# Fitting a nanobody to a helix and strand edge of thioredoxin

How does a binder grip a surface where small hydrophobic side chains alternate with polar groups and exposed backbone? It has to cover the nonpolar patches closely while leaving the polar atoms with hydrogen-bond partners. That is the problem this site on Raineyella thioredoxin poses for a nanobody. All structures and binding effects here are computational predictions, with no experimental measurements behind them.

Target: MENPTLDAVTDTTFAERVLAAEVPVLVDYWATWCSPCRQLDPILEELAVRYRDRVRFLRLDTDANAVTPDAQRVRGVPTVQIFVAGQEVRRFQGAKTKRELQDAVESVLA

Starting nanobody: QVQLQESGGGLVQPGGSLRLSCAASGDISGITAMGWYRQAPGHQRELVAVKSKTGQIYYTESVKGRFTISRDNARKMVYLQMNSLKPEDTAVYYCNALLIRIGPGLYTRTDYWGQGTQVTVSS

Residues are numbered sequentially along each chain, without an antibody numbering scheme. At the start, the nanobody's CDR2 lies across target residues 21–23, Val84, Ala85, Val89 and Arg90. CDR3 reaches the target's helical Ala15 and Leu19, along with Gly86 and Gln87. Framework Tyr37 also hydrogen-bonds to target Gln87.

Every mutation is in the nanobody, and each design is built on and compared with the baseline, the best sequence so far.

## CDR3 and CDR1

The first design is Ile102→Lys/Tyr107→Ile. Ile102 touches target Ala15 and Glu16, while Tyr107 covers Ala15 and Leu19. Following these mutations, the complex shows severely impaired predicted binding. Lys102 forms a salt bridge with target Glu16, but Ile107 reaches only Ala15. An exposed charge pair may be poor compensation for lost hydrophobic contact.

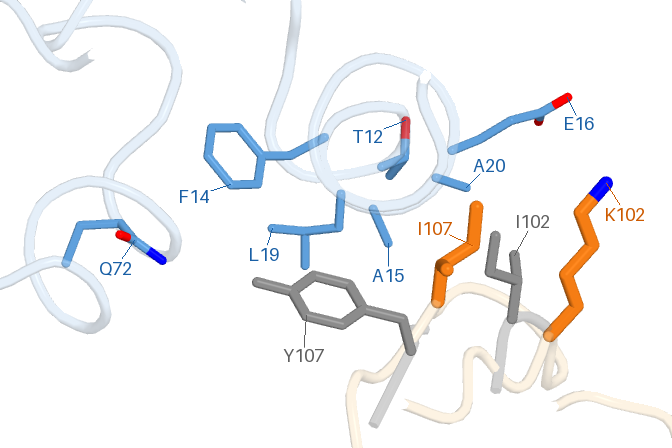
Ile102→Lys/Tyr107→Ile near target Ala15, Glu16 and Leu19, with old side chains gray, new ones orange and target residues blue. In every panel, a dashed line is a polar contact in that particular model; the text follows the consensus of the predictions, so the two can differ.

In Ile100→Phe/Gly105→Ser, the isoleucine being replaced rests on target Leu19, and the glycine grazes Thr12. Assessed against the target, this variant shows a large loss in predicted affinity. It has no reliable placement. The ring may fit poorly, or serine may restrict a turn that glycine allows.

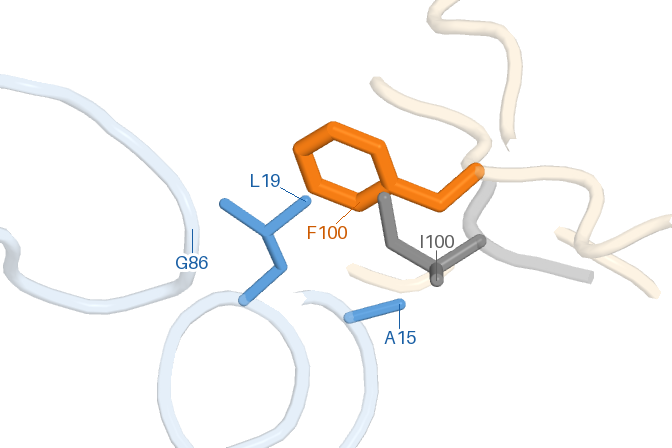
Ile100→Phe beside target Ala15, Leu19 and Gly86.

Ala33→Ser/Gly103→Leu/Thr108→Asp alters a CDR1 alanine lying against target Ala85 and two CDR3 residues with no lasting target contact. The computed verdict is an improved binder, and it becomes the baseline. Ser33 keeps the contact and adds a hydrogen bond to the backbone of target Ala85, while Leu103 and Asp108 stay unengaged. The small hydroxyl is a plausible cause, though it is never tested alone.

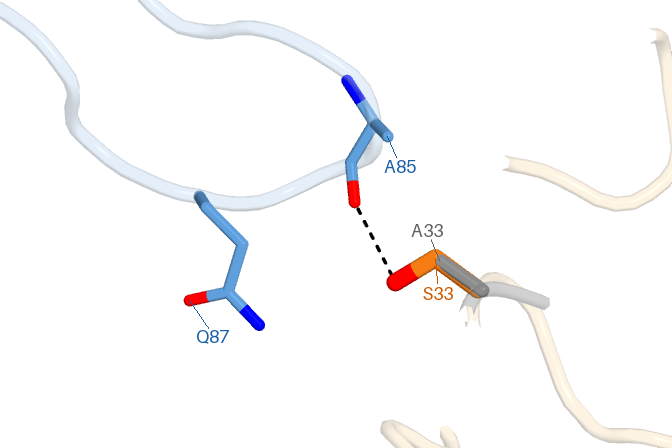
Ala33→Ser beside target Ala85 and Gln87.

Next comes Leu106→Val/Arg109→His. Leu106 has no regular partner, whereas Arg109 hydrogen-bonds to target Gln87 and the Gly86 backbone. With both applied, predicted binding is enhanced, and both are carried forward. His109 gives up those bonds and settles on target Leu19; Val106 remains unengaged.

Elsewhere, Ile100 gains target Ala15 and Ala20, and Tyr37 leans on Gln87. Ile102 leaves target Ala15, Tyr58 leaves Val108, and Lys64 loses its backbone bond to Ser107. Better coverage of the nonpolar helix may outweigh these losses.

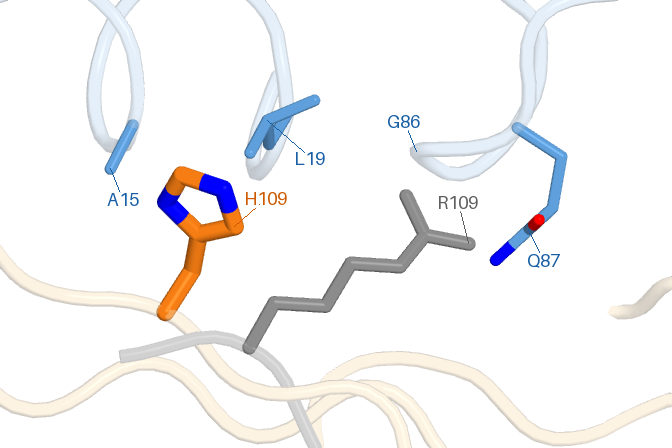
Arg109→His among target Ala15, Leu19, Gly86 and Gln87.

## The target's strands and the loop between them

Val50→His/Asn96→Ser/Ile100→Asn changes a valine touching target Ala85 and Gln87, an asparagine bonded to Gln87, and the isoleucine on the helix. After these changes, modelled binding is greatly impaired. No dependable arrangement emerges. Polar groups at two hydrophobic contacts probably cost packing, and serine may be too short to reach target Gln87.

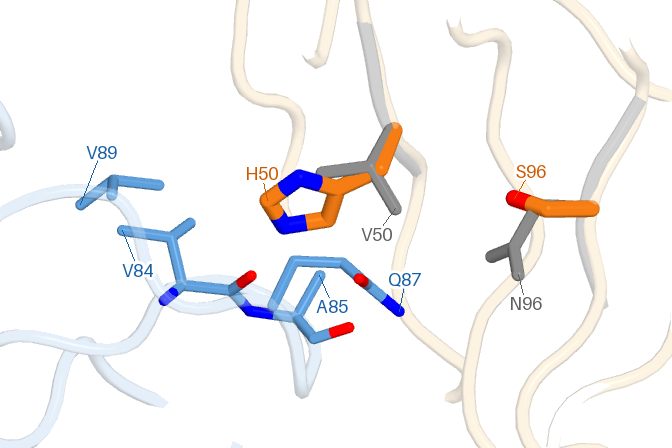
Val50→His/Asn96→Ser laid onto the earlier pose, near target Val84, Ala85, Gln87 and Val89.

Ser33→Met/Gln56→His/Leu98→His replaces Ser33 at target Ala85 and Leu98 at Gly86. It also replaces Gln56, which bonds to the target's Ala21 backbone and touches Glu22, Val23, Val84 and Ala85. This variant suffers a steep loss in computed affinity. Its position is uncertain, but methionine cannot reproduce serine's hydroxyl bond, and rigid histidines may fit poorly around this loop.

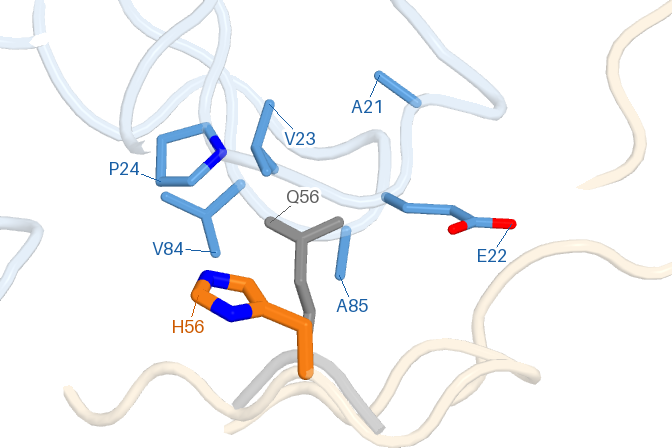
Gln56→His laid onto the earlier pose, near target Ala21, Glu22, Val23, Val84 and Ala85.

Tyr58→Leu is a single mutation at a ring that covers target Val84 and Val89 and hydrogen-bonds to Arg90. The prediction is a much poorer binder, with no trustworthy docking. Leucine is hydrophobic but has neither a flat face nor a hydroxyl, suggesting that this site needs one or both.

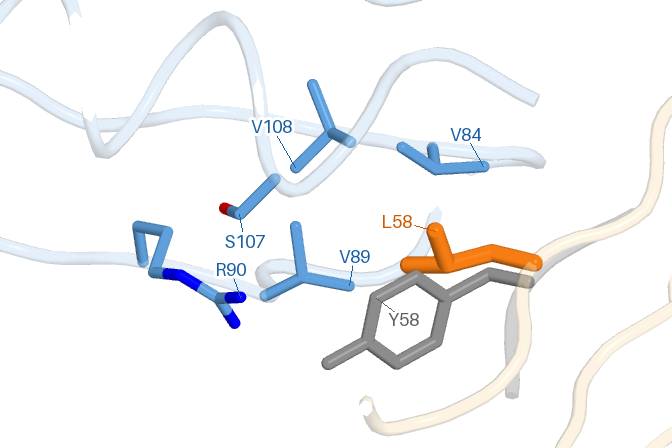
Tyr58→Leu near target Val84, Val89 and Arg90.

Ser52→Asn/Tyr58→Asp/Asp111→Leu changes that tyrosine again, together with Ser52, which touches target Ala85, and Asp111, now bonded to Gln87. With these applied, binding is expected to be sharply reduced. The complex cannot be placed with confidence. Aspartate could in principle pair with target Arg90, but it offers the valines no hydrophobic cover, and Leu111 cannot make a side-chain hydrogen bond.

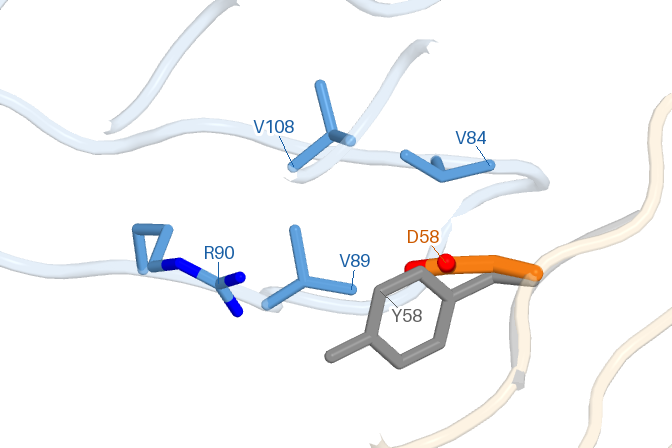
Tyr58→Asp laid onto the earlier pose, near target Val84, Val89 and Arg90.

## The helix contact and the CDR2 loop

In Asn96→Asp/Tyr107→Arg, the asparagine bonds to target Gln87, while the tyrosine now touches Ala15 and Glu16 and bonds to the latter. Following the pair, predicted binding is heavily impaired. The nanobody shifts: Asp96 retains its bond, Arg107 finds no stable partner, and Ile100 leaves target Ala15. Placing a charge at 96 may carry a desolvation cost, though the two effects cannot be separated.

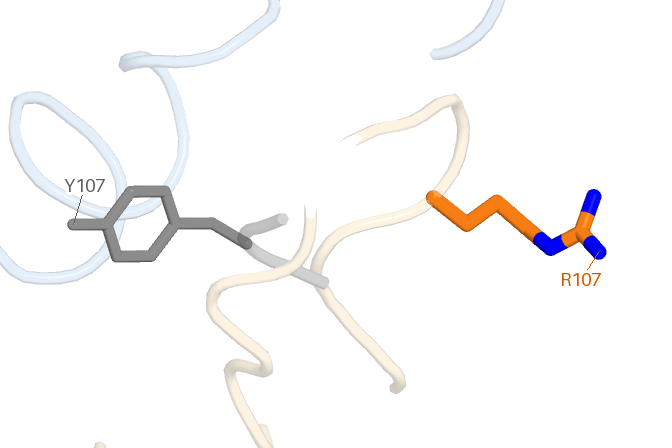
Tyr107→Arg with the old binder laid onto the new pose and no target residue close enough to draw.

Ser52→Trp/Tyr107→Val/Asp111→Asn revisits the contacts with target Ala85, Ala15/Glu16 and Gln87, respectively. The variant shows a major loss in modelled affinity. Trp52 spreads over target residues 22–24, Val84 and Ala85, and the nanobody moves, picking up other contacts. Val107 still touches the helix, but Ser33 loses target Ala85, and neither Tyr37 nor Asn111 bonds to Gln87. The bulky ring seems to win surface by displacing well-matched polar groups.

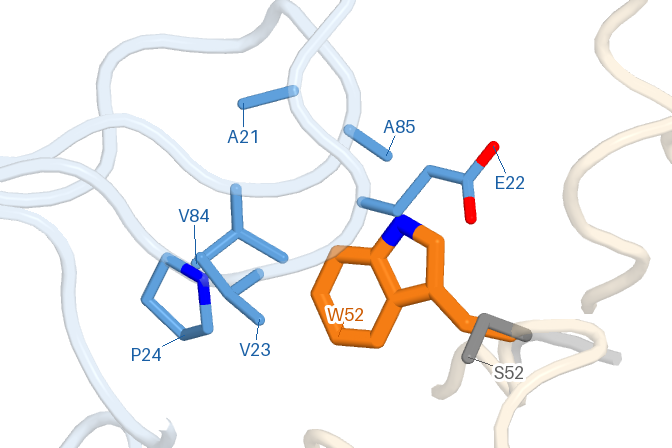
Ser52→Trp near target Glu22, Val23, Pro24, Val84 and Ala85, with the old binder laid onto the new pose.

Ser52→Leu/Thr54→Tyr/Gln56→Trp enlarges CDR2 residues that touch target Ala85, Glu22 and the loops carrying both. The computed verdict is a greatly impaired binder. No clear binding position remains, perhaps because the combined bulk holds the two surfaces apart.

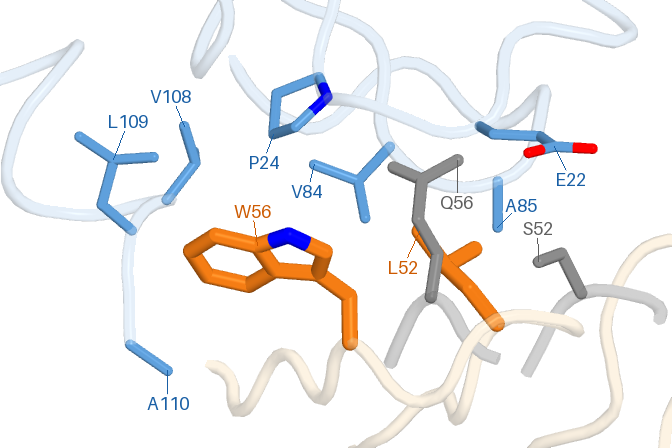
Ser52→Leu/Gln56→Trp near target Glu22, Pro24, Val84 and Ala85.

Ile100→Ser changes only the residue covering target Ala15, Leu19 and Ala20. With it applied, predicted binding is strongly reduced. Serine merely brushes target Leu19. Tyr107 moves from target Glu16 to Phe14, Leu19 and Ala71, and Tyr37 loses its packing against Gln87. The helix apparently needs an aliphatic partner at 100, and the rearrangement does not replace it.

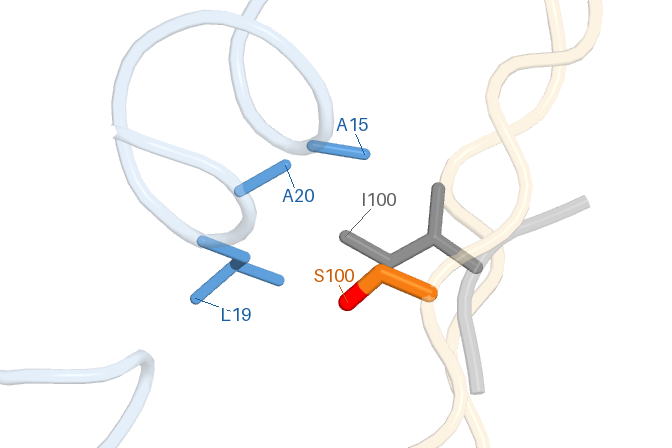
Ile100→Ser beside target Ala15, Leu19 and Ala20.

## Around target Ala85 and along CDR3

Val50→Tyr/Ser52→Phe/Gln56→Arg replaces residues that all touch target Ala85, including the glutamine bonded to the Ala21 backbone. Following these mutations, the complex shows far weaker predicted binding. Its geometry is unresolved. The rings probably crowd target Ala85, whatever attraction arginine might have for Glu22.

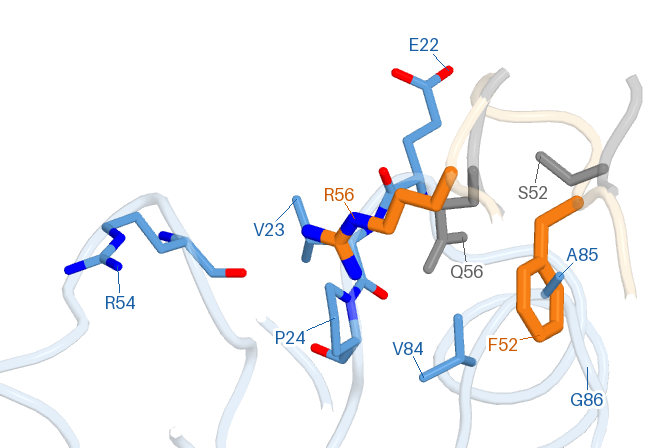
Ser52→Phe/Gln56→Arg laid onto the earlier pose, near target Glu22, Val23, Val84 and Ala85.

Ser52→Arg/Leu98→Asn alters the contacts with target Ala85 and Gly86. Against the target, this variant has a large computed loss in affinity, and no convincing placement. Arginine may be too long for the space, while asparagine removes nonpolar cover from the glycine.

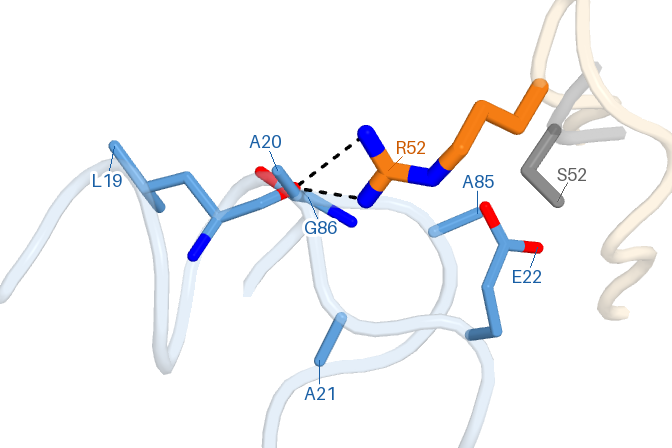
Ser52→Arg near target Ala21, Glu22, Ala85 and Gly86.

Tyr107→Pro removes the ring that touches target Ala15 and Glu16 and hydrogen-bonds to Glu16. The prediction is an improved binder, which becomes the baseline. Pro107 makes no persistent target contact, and Ile100 loses Ala15, so the contacts do not explain the gain. Proline may favor a useful CDR3 shape, something the earlier isoleucine, arginine and valine would not do in the same way. Those also came with other mutations, so their failures do not show a need for tyrosine.

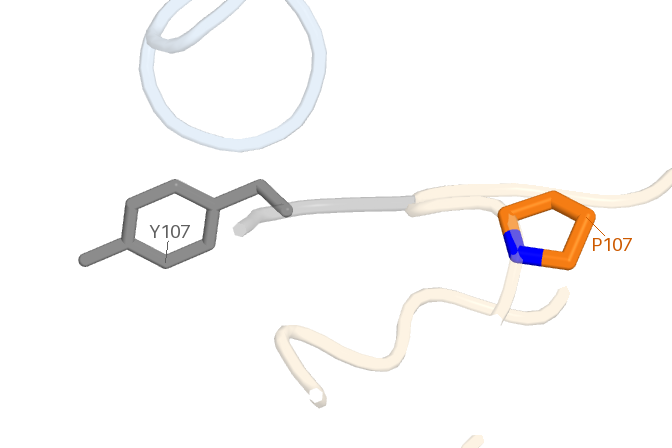
Tyr107→Pro with the old binder laid onto the new pose and no target residue near enough to show.

Ser33→Asp/Thr54→Ile/Tyr58→Arg changes the partners of target Ala85, Glu22 and the Val84/Val89/Arg90 patch. With these applied, binding is expected to be much reduced. The model finds no secure fit. Aspartate is a poor hydrogen-bond donor compared with serine, and arginine would bring like charge near target Arg90.

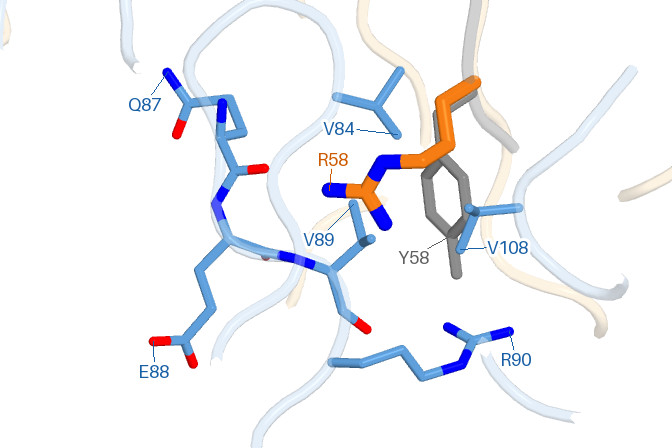
Tyr58→Arg laid onto the earlier pose, near target Val84, Val89 and Arg90.

Val50→Ala/Leu98→Phe shrinks the residue against target Ala85 and Gln87 and enlarges the one against Gly86. After this exchange, modelled binding is severely impaired. Ala50 reaches only target Gln87, and Phe98 just skims Gly86 and Gln87. Ser33 and Leu47 pick up target Gln87 and Ile100 regains Ala15, but packing is lost between Ser33 and Ala85, Tyr37 and Gln87, and His109 and Ala15. Redistributing the bulk seems to loosen the fit.

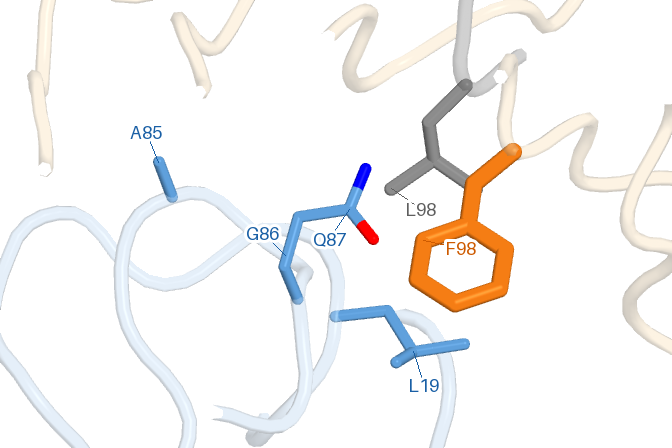
Val50→Ala/Leu98→Phe, showing the Leu98→Phe site beside target Leu19, Ala85, Gly86 and Gln87.

## What the target favors

The best design carries Ala33→Ser/Gly103→Leu/Leu106→Val/Tyr107→Pro/Thr108→Asp/Arg109→His. It is predicted to bind far better than the starting nanobody, with a confidently modelled interface.

Final nanobody: QVQLQESGGGLVQPGGSLRLSCAASGDISGITSMGWYRQAPGHQRELVAVKSKTGQIYYTESVKGRFTISRDNARKMVYLQMNSLKPEDTAVYYCNALLIRILPGVPDHTDYWGQGTQVTVSS

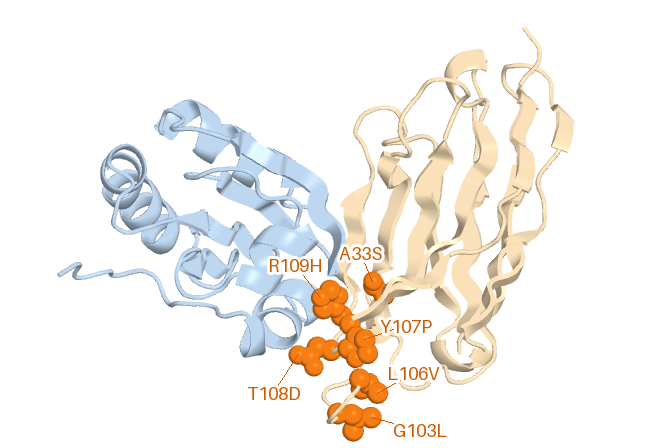
The whole final complex, with the target pale blue, the binder pale orange and side chains that differ from the start as orange spheres.

The predictions favor compact residues around target Ala85: a hydroxyl at binder position 33, valine at 50 and serine at 52, with Gln56 bonding to the target's backbone and Thr54 against its Glu22. Target Gln87 takes hydrogen bonds from binder Tyr37, Asn96 and Asp111, while binder Leu98 covers the neighboring Gly86. Most of these preferences rest on combined mutations.

Single mutations give firmer support for tyrosine at binder position 58, spanning the target's valines and Arg90, and for isoleucine at 100, on target Leu19 and Ala20. Binder His109 adds cover on that helix, and proline is favored at 107 despite having no steady contact.

The predictions argue against crowding target Ala85 with large side chains, making the hydrophobic contacts polar, or adding a charge simply because an opposite one lies nearby.